Redesigning a minibinder for a Psychrosphaera DUF3293 protein

The target was a DUF3293 domain-containing protein from Psychrosphaera.

Target sequence: MSLESSELINLYSETVFCFTGEASEIPNPCAIITAYNPKSKLFSDKHNKTANDALEQDISEVYYLPVDGASIDKTHQEPSFMVQISKPAAVGLAEKYNQNAIYWLEGDDLHIVPVLMEGDEISIGSFQRRVQSNDY

Starting minibinder: MSVFEKVEKLVKEGKVEELFDVLMDLIDKGENEKLREALKIIAESDEDEELNFVIYVFYSKLEKNN

The predicted pose of the binder on its target:
């Protein structure tokens, strides 16, 4: 089942970002990308981890750090990477892994950048307001 | 049926999760040459190019194992 672009934008806009490790310097500007759930279709954890390992190998020569993109109630999580690469390179990686969109962070302004989904890049506001801890 | 016939059938039927399982099993068994052939079959059978990410993921696995 595929989602309409407006439904995907709502899902991406409601995502929070969780850091579980020791504080690291967040790259800025950066992309936030994942290989989880290609085309927003639910895959098993084993398959998603296999795909993310391949993505992590692709970005191994640049600065990156892990981040979880999650629903507010944290019942759904997608392990992701904040990656210090150009926006066109991040779009290329997202295309490679069949991803509907990426996030682009510049300053505190977070954008949704459609890749396979239709639509224009939009700002969704503050990244910092979407940062949460995993202490629930 | 052979693993190659199964791969071709799964590609044509669009059963991506089952295709992943078959390819993972080949990795788990160390069947690198069969995996290379399976990926070639996927590339040849995937007329809409919907499975390129599968090919990339498992070629990445082959490179890591070399």
């Amino acid at each position: 089942m595929s989602l309409e672009s407006s439904e995907l934008i709502n899902l991406y806009s409601e995502t929070v970002f969780c850091f579980t490790g020791e504080a690291s310097e967040i790259p800025n500007p950066c992309a936030i990308i994942t290989a989880y759930n290609p085309k927003s279709k639910l895959f098993s954890d084993k398959h998603n981890k296999t795909a993310n390992d391949a993505l992590e190998q692709d970005i191994s020569e640049v600065y990156y750090l892990p981040v979880d993109g999650a629903s507010i109630d944290k019942t759904h999580q997608e392990p992701s990477f904040m990656v210090q690469i150009s926006k066109p390179a991040a779009v290329g990686l997202a295309e490679k892994y069949n991803q509907n969109a990426i996030y682009w962070l510049e300053g505190d302004d977070l954008h949704i950048v459609p890749v396979l989904m239709e639509g224009d890049e939009i700002s969704i506001g503050s990244f910092q307001r979407r940062v949460q801890s995993n202490d629930y | 049926m052979s693993v190659f016939e199964k791969v071709e059938k799964l590609v044509k039927e669009g059963k991506v999760e089952e295709l992943f399982d078959v390819l993972m099993d080949l990795i788990d068994k160390g069947e690198n040459e069969k995996l290379r052939e399976a990926l070639k079959i996927i590339a040849e059978s995937d007329e809409d190019e919907e499975l390129n990410f599968v090919i990339y993921v498992f070629y990445s696995k082959l490179e890591k194992n070399n």

All structures and binding changes described here came from a computational model, and none was measured.

With Phe53Arg installed in the first trial, the design was predicted to be a far inferior binder. The binder's Phe53, on helix 4, had nestled among the target's Pro38, Phe43, Tyr97 and Asn98, whereas the variant could not be placed reliably. A charged group was probably a poor match for that largely nonpolar patch. The starting design remained the parent sequence, the best so far and the basis for the next trial.

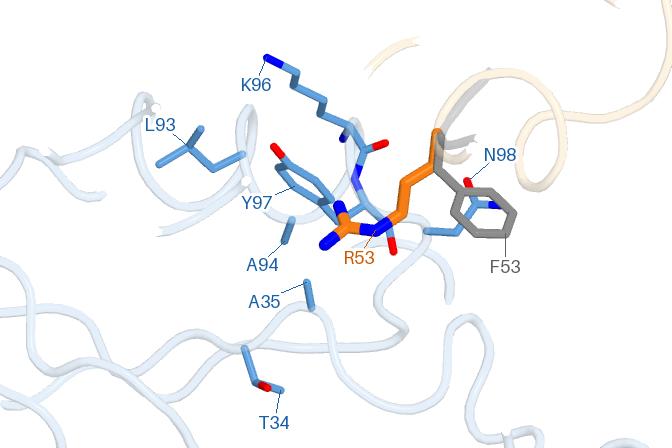
Phe53Arg overlaid on the parent pose near target Lys96, Tyr97 and Asn98, with the old side chain gray, the new one orange and target residues blue. These views use one predicted model apiece and draw its polar contacts as dashes; the discussion ignores those that don't recur across predictions.

With Glu17Asp/Phe20Trp in place, the target was engaged far worse in the model than by the parent sequence. Both original helix 2 residues had touched the target's Phe43 and His47, and Glu17 had hydrogen bonded to His47 and the Ser44 backbone. No dependable pose emerged, so either the shorter acid or the larger ring could have been responsible.

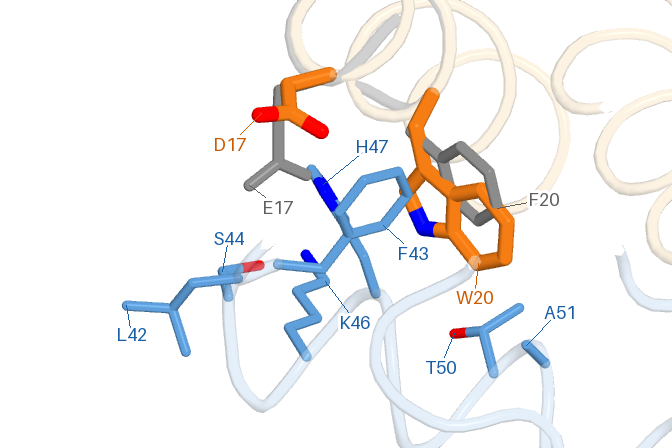
Glu17Asp/Phe20Trp overlaid on the parent pose beside target Phe43, Ser44, His47 and Thr50.

When Glu17Asp/Asp21Ser/Phe53Trp/Glu63His was applied, predicted binding went down sharply. The binder's Glu17 and Asp21 had both hydrogen bonded to the target's His47, while Glu63 had only grazed target Gln57. Shortening the histidine's partners while enlarging the ring at 53 may have disturbed both contacting helices, but the pose was too uncertain to tell.

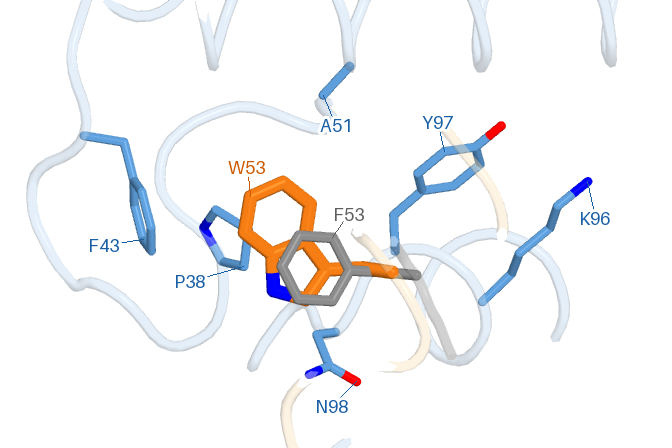
Phe53Trp among target Pro38, Phe43, Tyr97 and Asn98.

The Phe20Trp/Glu63Ala replacements greatly reduced computed affinity and left the binder's position unresolved. Its Phe20 had rested against the target's Phe43, His47 and Thr50, while Glu63 lay at the fringe. That made tryptophan the likelier cause, although this pair did not isolate it.

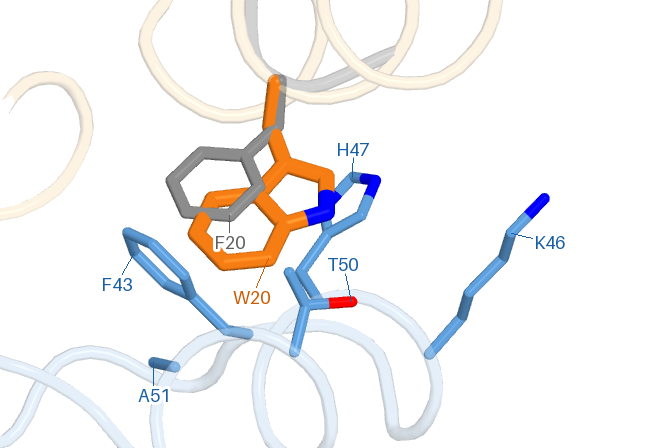
Phe20Trp overlaid on the parent pose near target Phe43, His47 and Thr50.

For Glu17Phe/Phe53Val/Val57Ile/Ser60Asn, the model's verdict was detrimental. The set removed the hydrogen bonding side chain at 17 and the ring at 53. It also enlarged Val57, which had fitted against the target's Thr50, Ala51, Ala54 and Tyr97, and Ser60, which had bonded to target Gln57. Without a trustworthy pose, the cause stayed open.

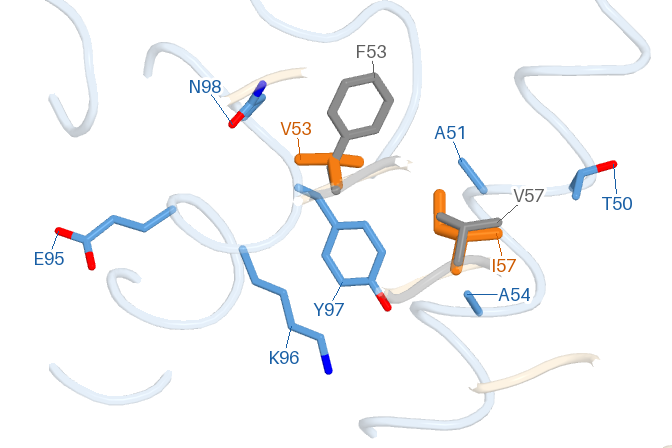
Phe53Val/Val57Ile overlaid on the parent pose near target Thr50, Ala51, Ala54 and Tyr97.

With Glu50Asp/Phe53Tyr/Lys64Val installed, the design was predicted to be a superior binder. Tyr53 kept the ring against the target's Pro38, Tyr97 and Asn98, but traded Phe43 for packing and a hydrogen bond with His47, which lost its bonds to the binder's Glu17 and Asp21. Asp50 preserved a salt bridge to target Lys39, and loop position 64 still only brushed target Gln57. The added hydroxyl was a plausible contributor, though not tested alone. All three replacements entered the parent sequence.

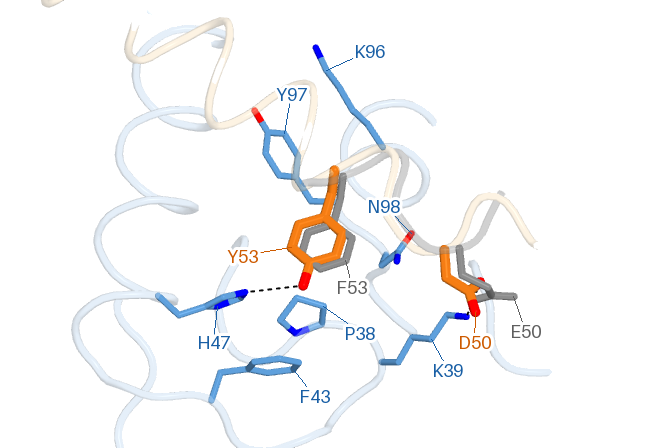
Phe53Tyr/Glu50Asp beside target Pro38, Lys39, His47, Tyr97 and Asn98.

With Glu17Asp/Phe20Trp/Ser60Val in place, modelled engagement was far worse than with the new parent sequence, and no clear pose formed. The binder's Glu17 had hydrogen bonded to target Ser44, and its Ser60 to target Gln57. Aspartate has less reach and valine has no hydroxyl, so both bonds may have suffered alongside any crowding from tryptophan.

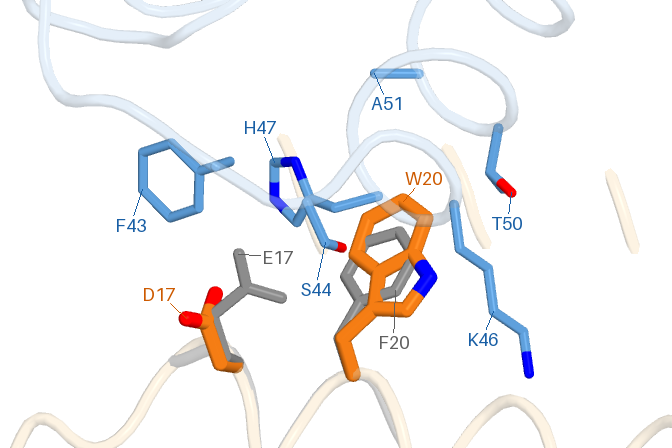
Glu17Asp/Phe20Trp overlaid on the parent pose near target Phe43, Ser44, His47 and Thr50.

When Phe20Trp/Tyr53Met/Ile55Val was applied, expected binding fell steeply. The variant could not be positioned with confidence. Methionine offered neither the ring nor the hydroxyl with which Tyr53 had met the target's His47, while the binder's Ile55 had made no lasting target contact. The accompanying tryptophan obscured what either replacement cost.

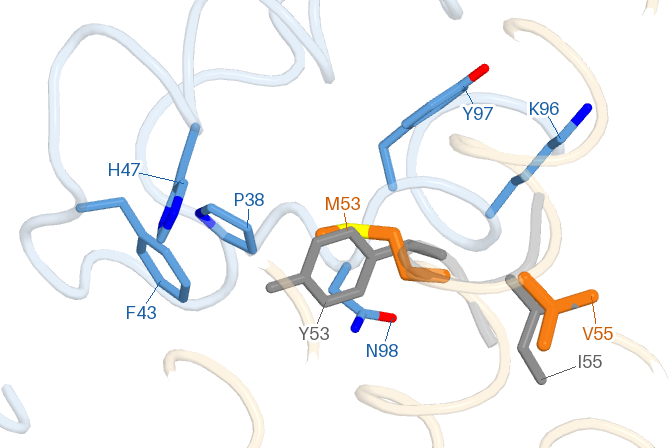
Tyr53Met/Ile55Val with target Pro38, His47, Tyr97 and Asn98.

The Phe20Trp/Met24Ile/Ser60Val replacements sharply reduced predicted affinity. In the parent sequence, Phe20 and Met24 had covered the target's Lys46, His47 and Thr50 between them, and Ser60 had met target Ala54 and Gln57. The variant yielded no reliable complex, so it revealed little about isoleucine or valine individually.

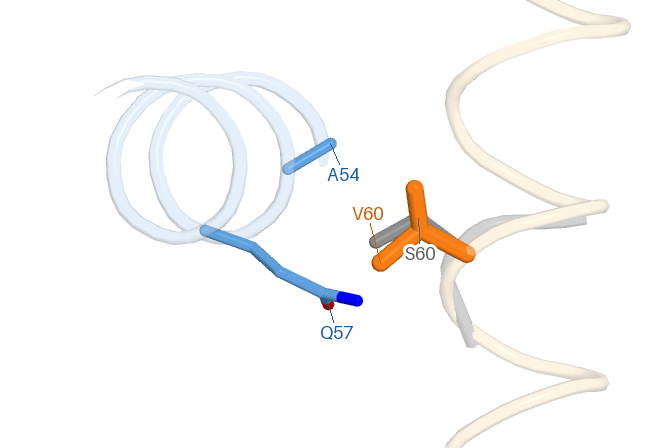
Ser60Val overlaid on the parent pose beside target Ala54 and Gln57.

The computed verdict on Phe20Trp/Val54Ala was strongly detrimental, again with an uncertain pose. The binder's Val54 had no consistent contact with the target, so suspicion fell on the larger ring beside target His47 and Thr50. Trimming the valine could also have loosened the binder's own packing.

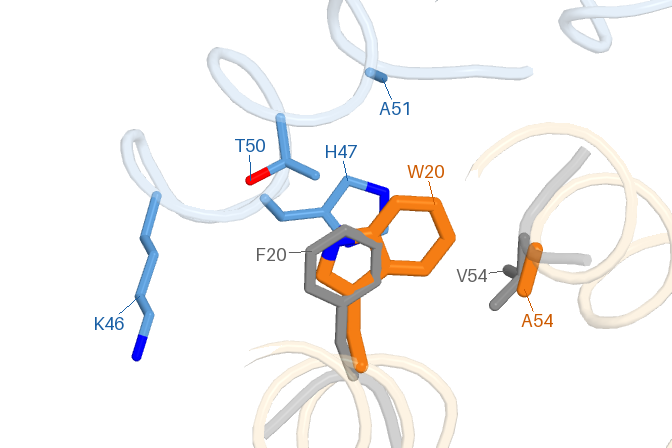
Phe20Trp/Val54Ala with target Lys46, His47, Thr50 and Ala51.

With Lys61Leu/Val64Lys installed, the model predicted a superior binder. Lys61 had leaned on the target's Thr50, whereas Leu61 settled against Asp53 and Ala54 farther along that helix. The restored Lys64 lay against target Gln57, and the binder's Asp28 gained a salt bridge to target Lys46, although some contacts with the target's Phe43, Ser44 and Asn98 slipped away. Leucine may have made a better cover for the small, nonpolar alanine. Both replacements were carried forward.

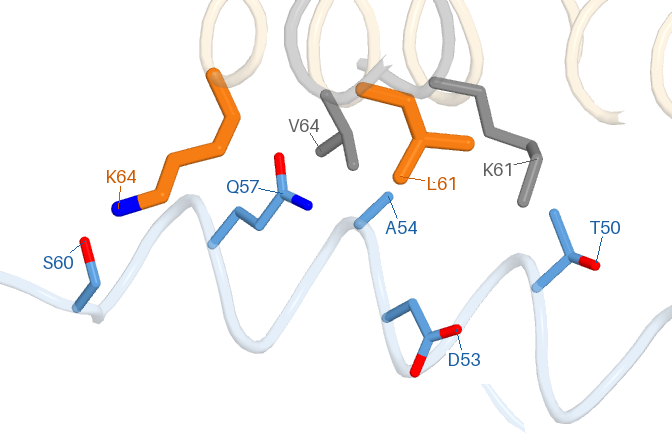
Lys61Leu/Val64Lys beside target Thr50, Asp53, Ala54 and Gln57.

With Phe20Trp alone in place, the target was predicted to be engaged far worse than by the parent sequence. Phenylalanine's fit against the target's His47 and Thr50 gave way to an unresolved pose. This trial isolated the replacement, suggesting that the bulkier ring was hard to accommodate and could have masked harmless or useful companions earlier.

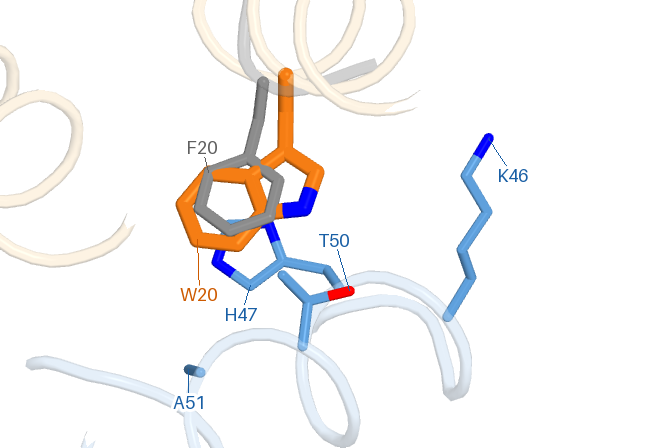
Phe20Trp beside target Lys46, His47, Thr50 and Ala51.

When Tyr56Arg/Leu61Ser was applied, modelled binding dropped a long way. The binder's Tyr56 had hydrogen bonded to the target's Asp58 and lain against its Lys96 and Tyr97. Arginine would have brought positive charge near that lysine, and serine would have covered less of target Ala54 than leucine, but there was no credible pose to confirm either idea.

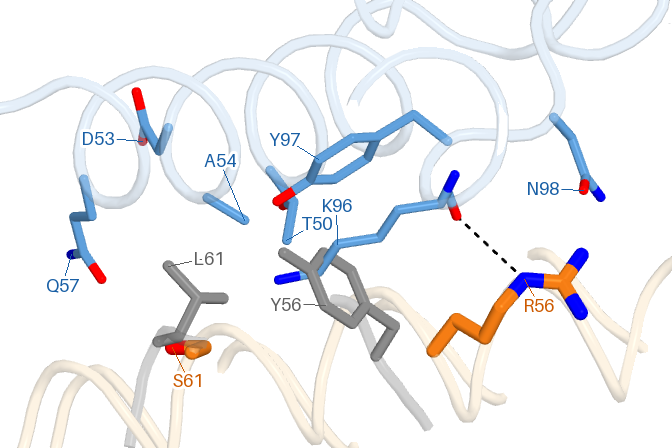
Tyr56Arg/Leu61Ser near target Asp53, Ala54, Lys96 and Tyr97.

The Ser60Thr replacement enhanced predicted affinity and joined the parent sequence. Serine had touched the target's Ala54 and hydrogen bonded to its backbone and to target Asp58. Threonine gave up those bonds, but packed against both Ala54 and Gln57 on the target and bonded to Gln57 through its own backbone. The extra methyl group may have improved the fit enough to outweigh the loss.

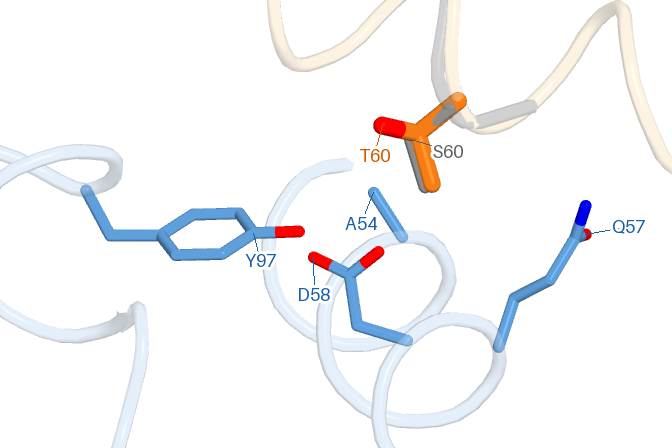
Ser60Thr beside target Ala54, Gln57, Asp58 and Tyr97.

For Met24Ile/Asp28Glu/Glu49Asp/Asn52Lys, the computed verdict was beneficial, and the whole set was kept. Ile24 stayed against the target's Lys46 and Thr50 but no longer reached His47, and Glu28 maintained the salt bridge to Lys46. Asp49 retained a backbone hydrogen bond to target Asn98 while losing a salt bridge to target Lys39. Position 52 made no persistent target contact before or after, and Thr60 stopped packing against target Gln57. These contacts did not explain the gain.

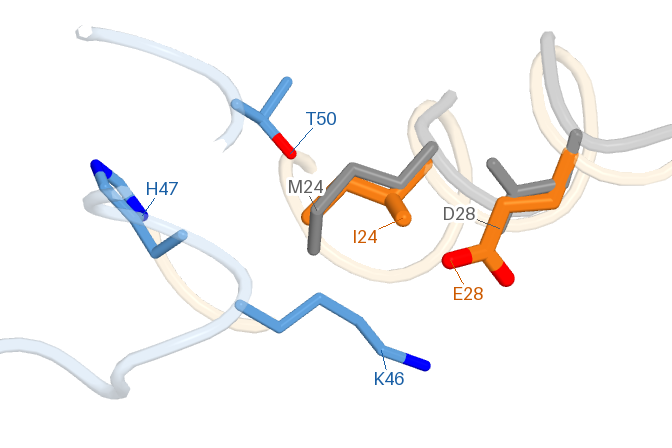
Met24Ile/Asp28Glu beside target Lys46, His47 and Thr50.

With Ile24Pro/Glu28Gly/Tyr56Phe/Lys64Glu installed, the design was expected to be a much inferior binder. Pro24 lost touch with target Thr50, and Gly28 forfeited the salt bridge to target Lys46. Phe56, lacking a hydroxyl, lost the bond to target Asp58 and only skimmed target Lys96, while Glu64 still met target Gln57. Proline and glycine both tend to destabilize helices, so helix 2 itself may also have suffered.

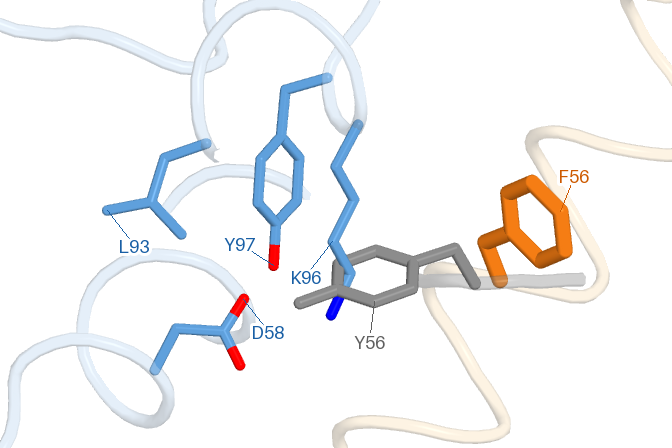
Tyr56Phe near target Asp58, Leu93, Lys96 and Tyr97.

With Leu10Ala/Phe20Trp/Ile27Leu/Tyr56Lys in place, predicted engagement was worse than with the parent sequence. This time Trp20 found room against the target's Phe43, His47 and Thr50. However, Lys56 lost tyrosine's contacts with target Asp58 and Tyr97, and the binder's Asp50 lost its salt bridge to target Lys39. Positions 10 and 27 stayed clear of regular target contact. Tryptophan could evidently be seated, though perhaps at a cost elsewhere.

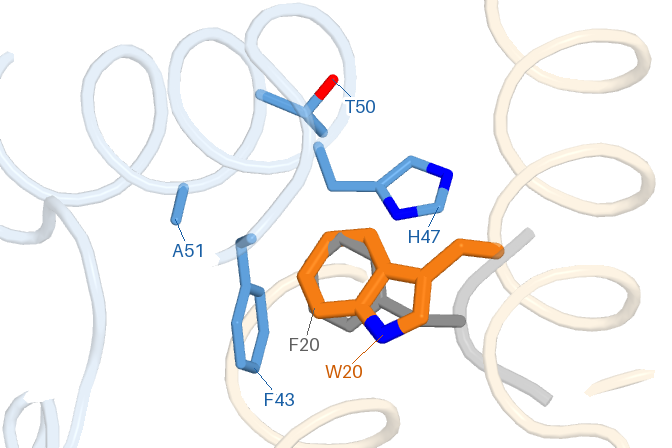
Phe20Trp among target Phe43, His47, Thr50 and Ala51.

When Ile24Leu/Tyr53Phe/Leu61Asn was applied, computed binding went down markedly. Leu24 kept isoleucine's contacts. Phe53 picked up the target's Phe43 and Ala51 but left Asn98 and His47, losing the hydrogen bond. Asn61 exchanged leucine's packing against target Asp53 and Ala54 for a bond to the backbone of target Thr50. The missing hydroxyl and the lost nonpolar cover were both plausible causes.

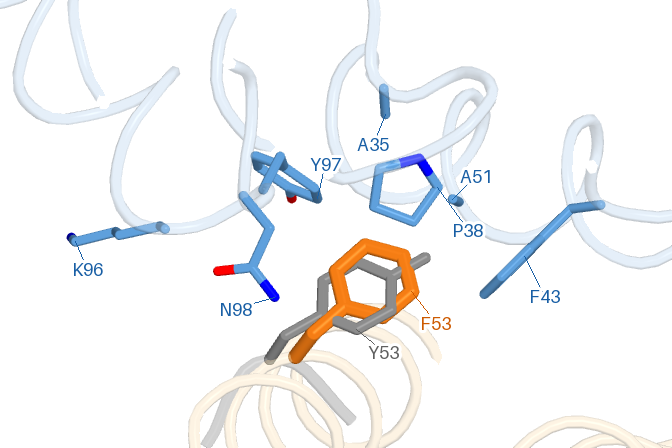
Tyr53Phe among target Pro38, Phe43, Ala51 and Tyr97.

The Ile24Leu/Tyr53Leu replacements reduced modelled affinity. Leu53 reached the target's Pro38 and Tyr97 but neither His47 nor Asn98, and Leu24 held target Lys46 while losing Thr50. The binder's Glu17 and Asp21 regained contact with that histidine, apparently without making up the difference. The parent sequence stayed as it was.

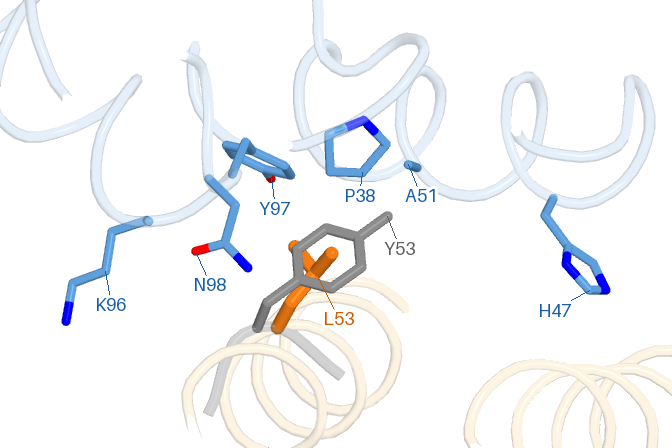
Tyr53Leu near target Pro38, His47, Tyr97 and Asn98.

The best design overall carried Met24Ile/Asp28Glu/Glu49Asp/Glu50Asp/Asn52Lys/Phe53Tyr/Ser60Thr/Lys61Leu. Its interface was modelled with confidence, and it was predicted to bind far better than the starting design.

Final sequence: MSVFEKVEKLVKEGKVEELFDVLIDLIEKGENEKLREALKIIAESDEDDDLKYVIYVFYTLLEKNN

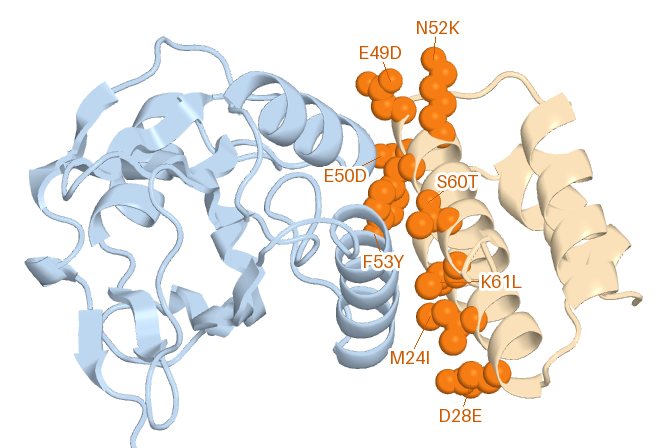
The final complex, with the target pale blue, the binder pale orange and side chains that differ from the start as orange spheres.

Against this target, the predictions favored a binder with tyrosines at 53 and 56 on helix 4, each combining ring packing with a hydrogen bond. Tyr53 lay against the target's Pro38, Tyr97 and Asn98 while bonding to His47, and Tyr56 lay against the target's Lys96 and Tyr97 while bonding to Asp58. Nonpolar Val57 and Phe58 extended the binder's contact surface, followed by threonine at 60 and leucine at 61 over target Ala54. Of the retained replacements, only Ser60Thr was shown to help on its own.

On helix 2, the predictions favored phenylalanine at 20 against target His47 and Thr50, with a nonpolar side chain such as isoleucine at 24 and with Glu17 left beside target Phe43. Acidic residues at binder positions 28 and 50 complemented the target's Lys46 and Lys39. The clearest things to avoid were tryptophan at 20 and arginine at 53, each strongly disfavored alone. Combined replacements also argued, less directly, against removing either tyrosine, putting a small polar residue at 61, or introducing proline and glycine into helix 2.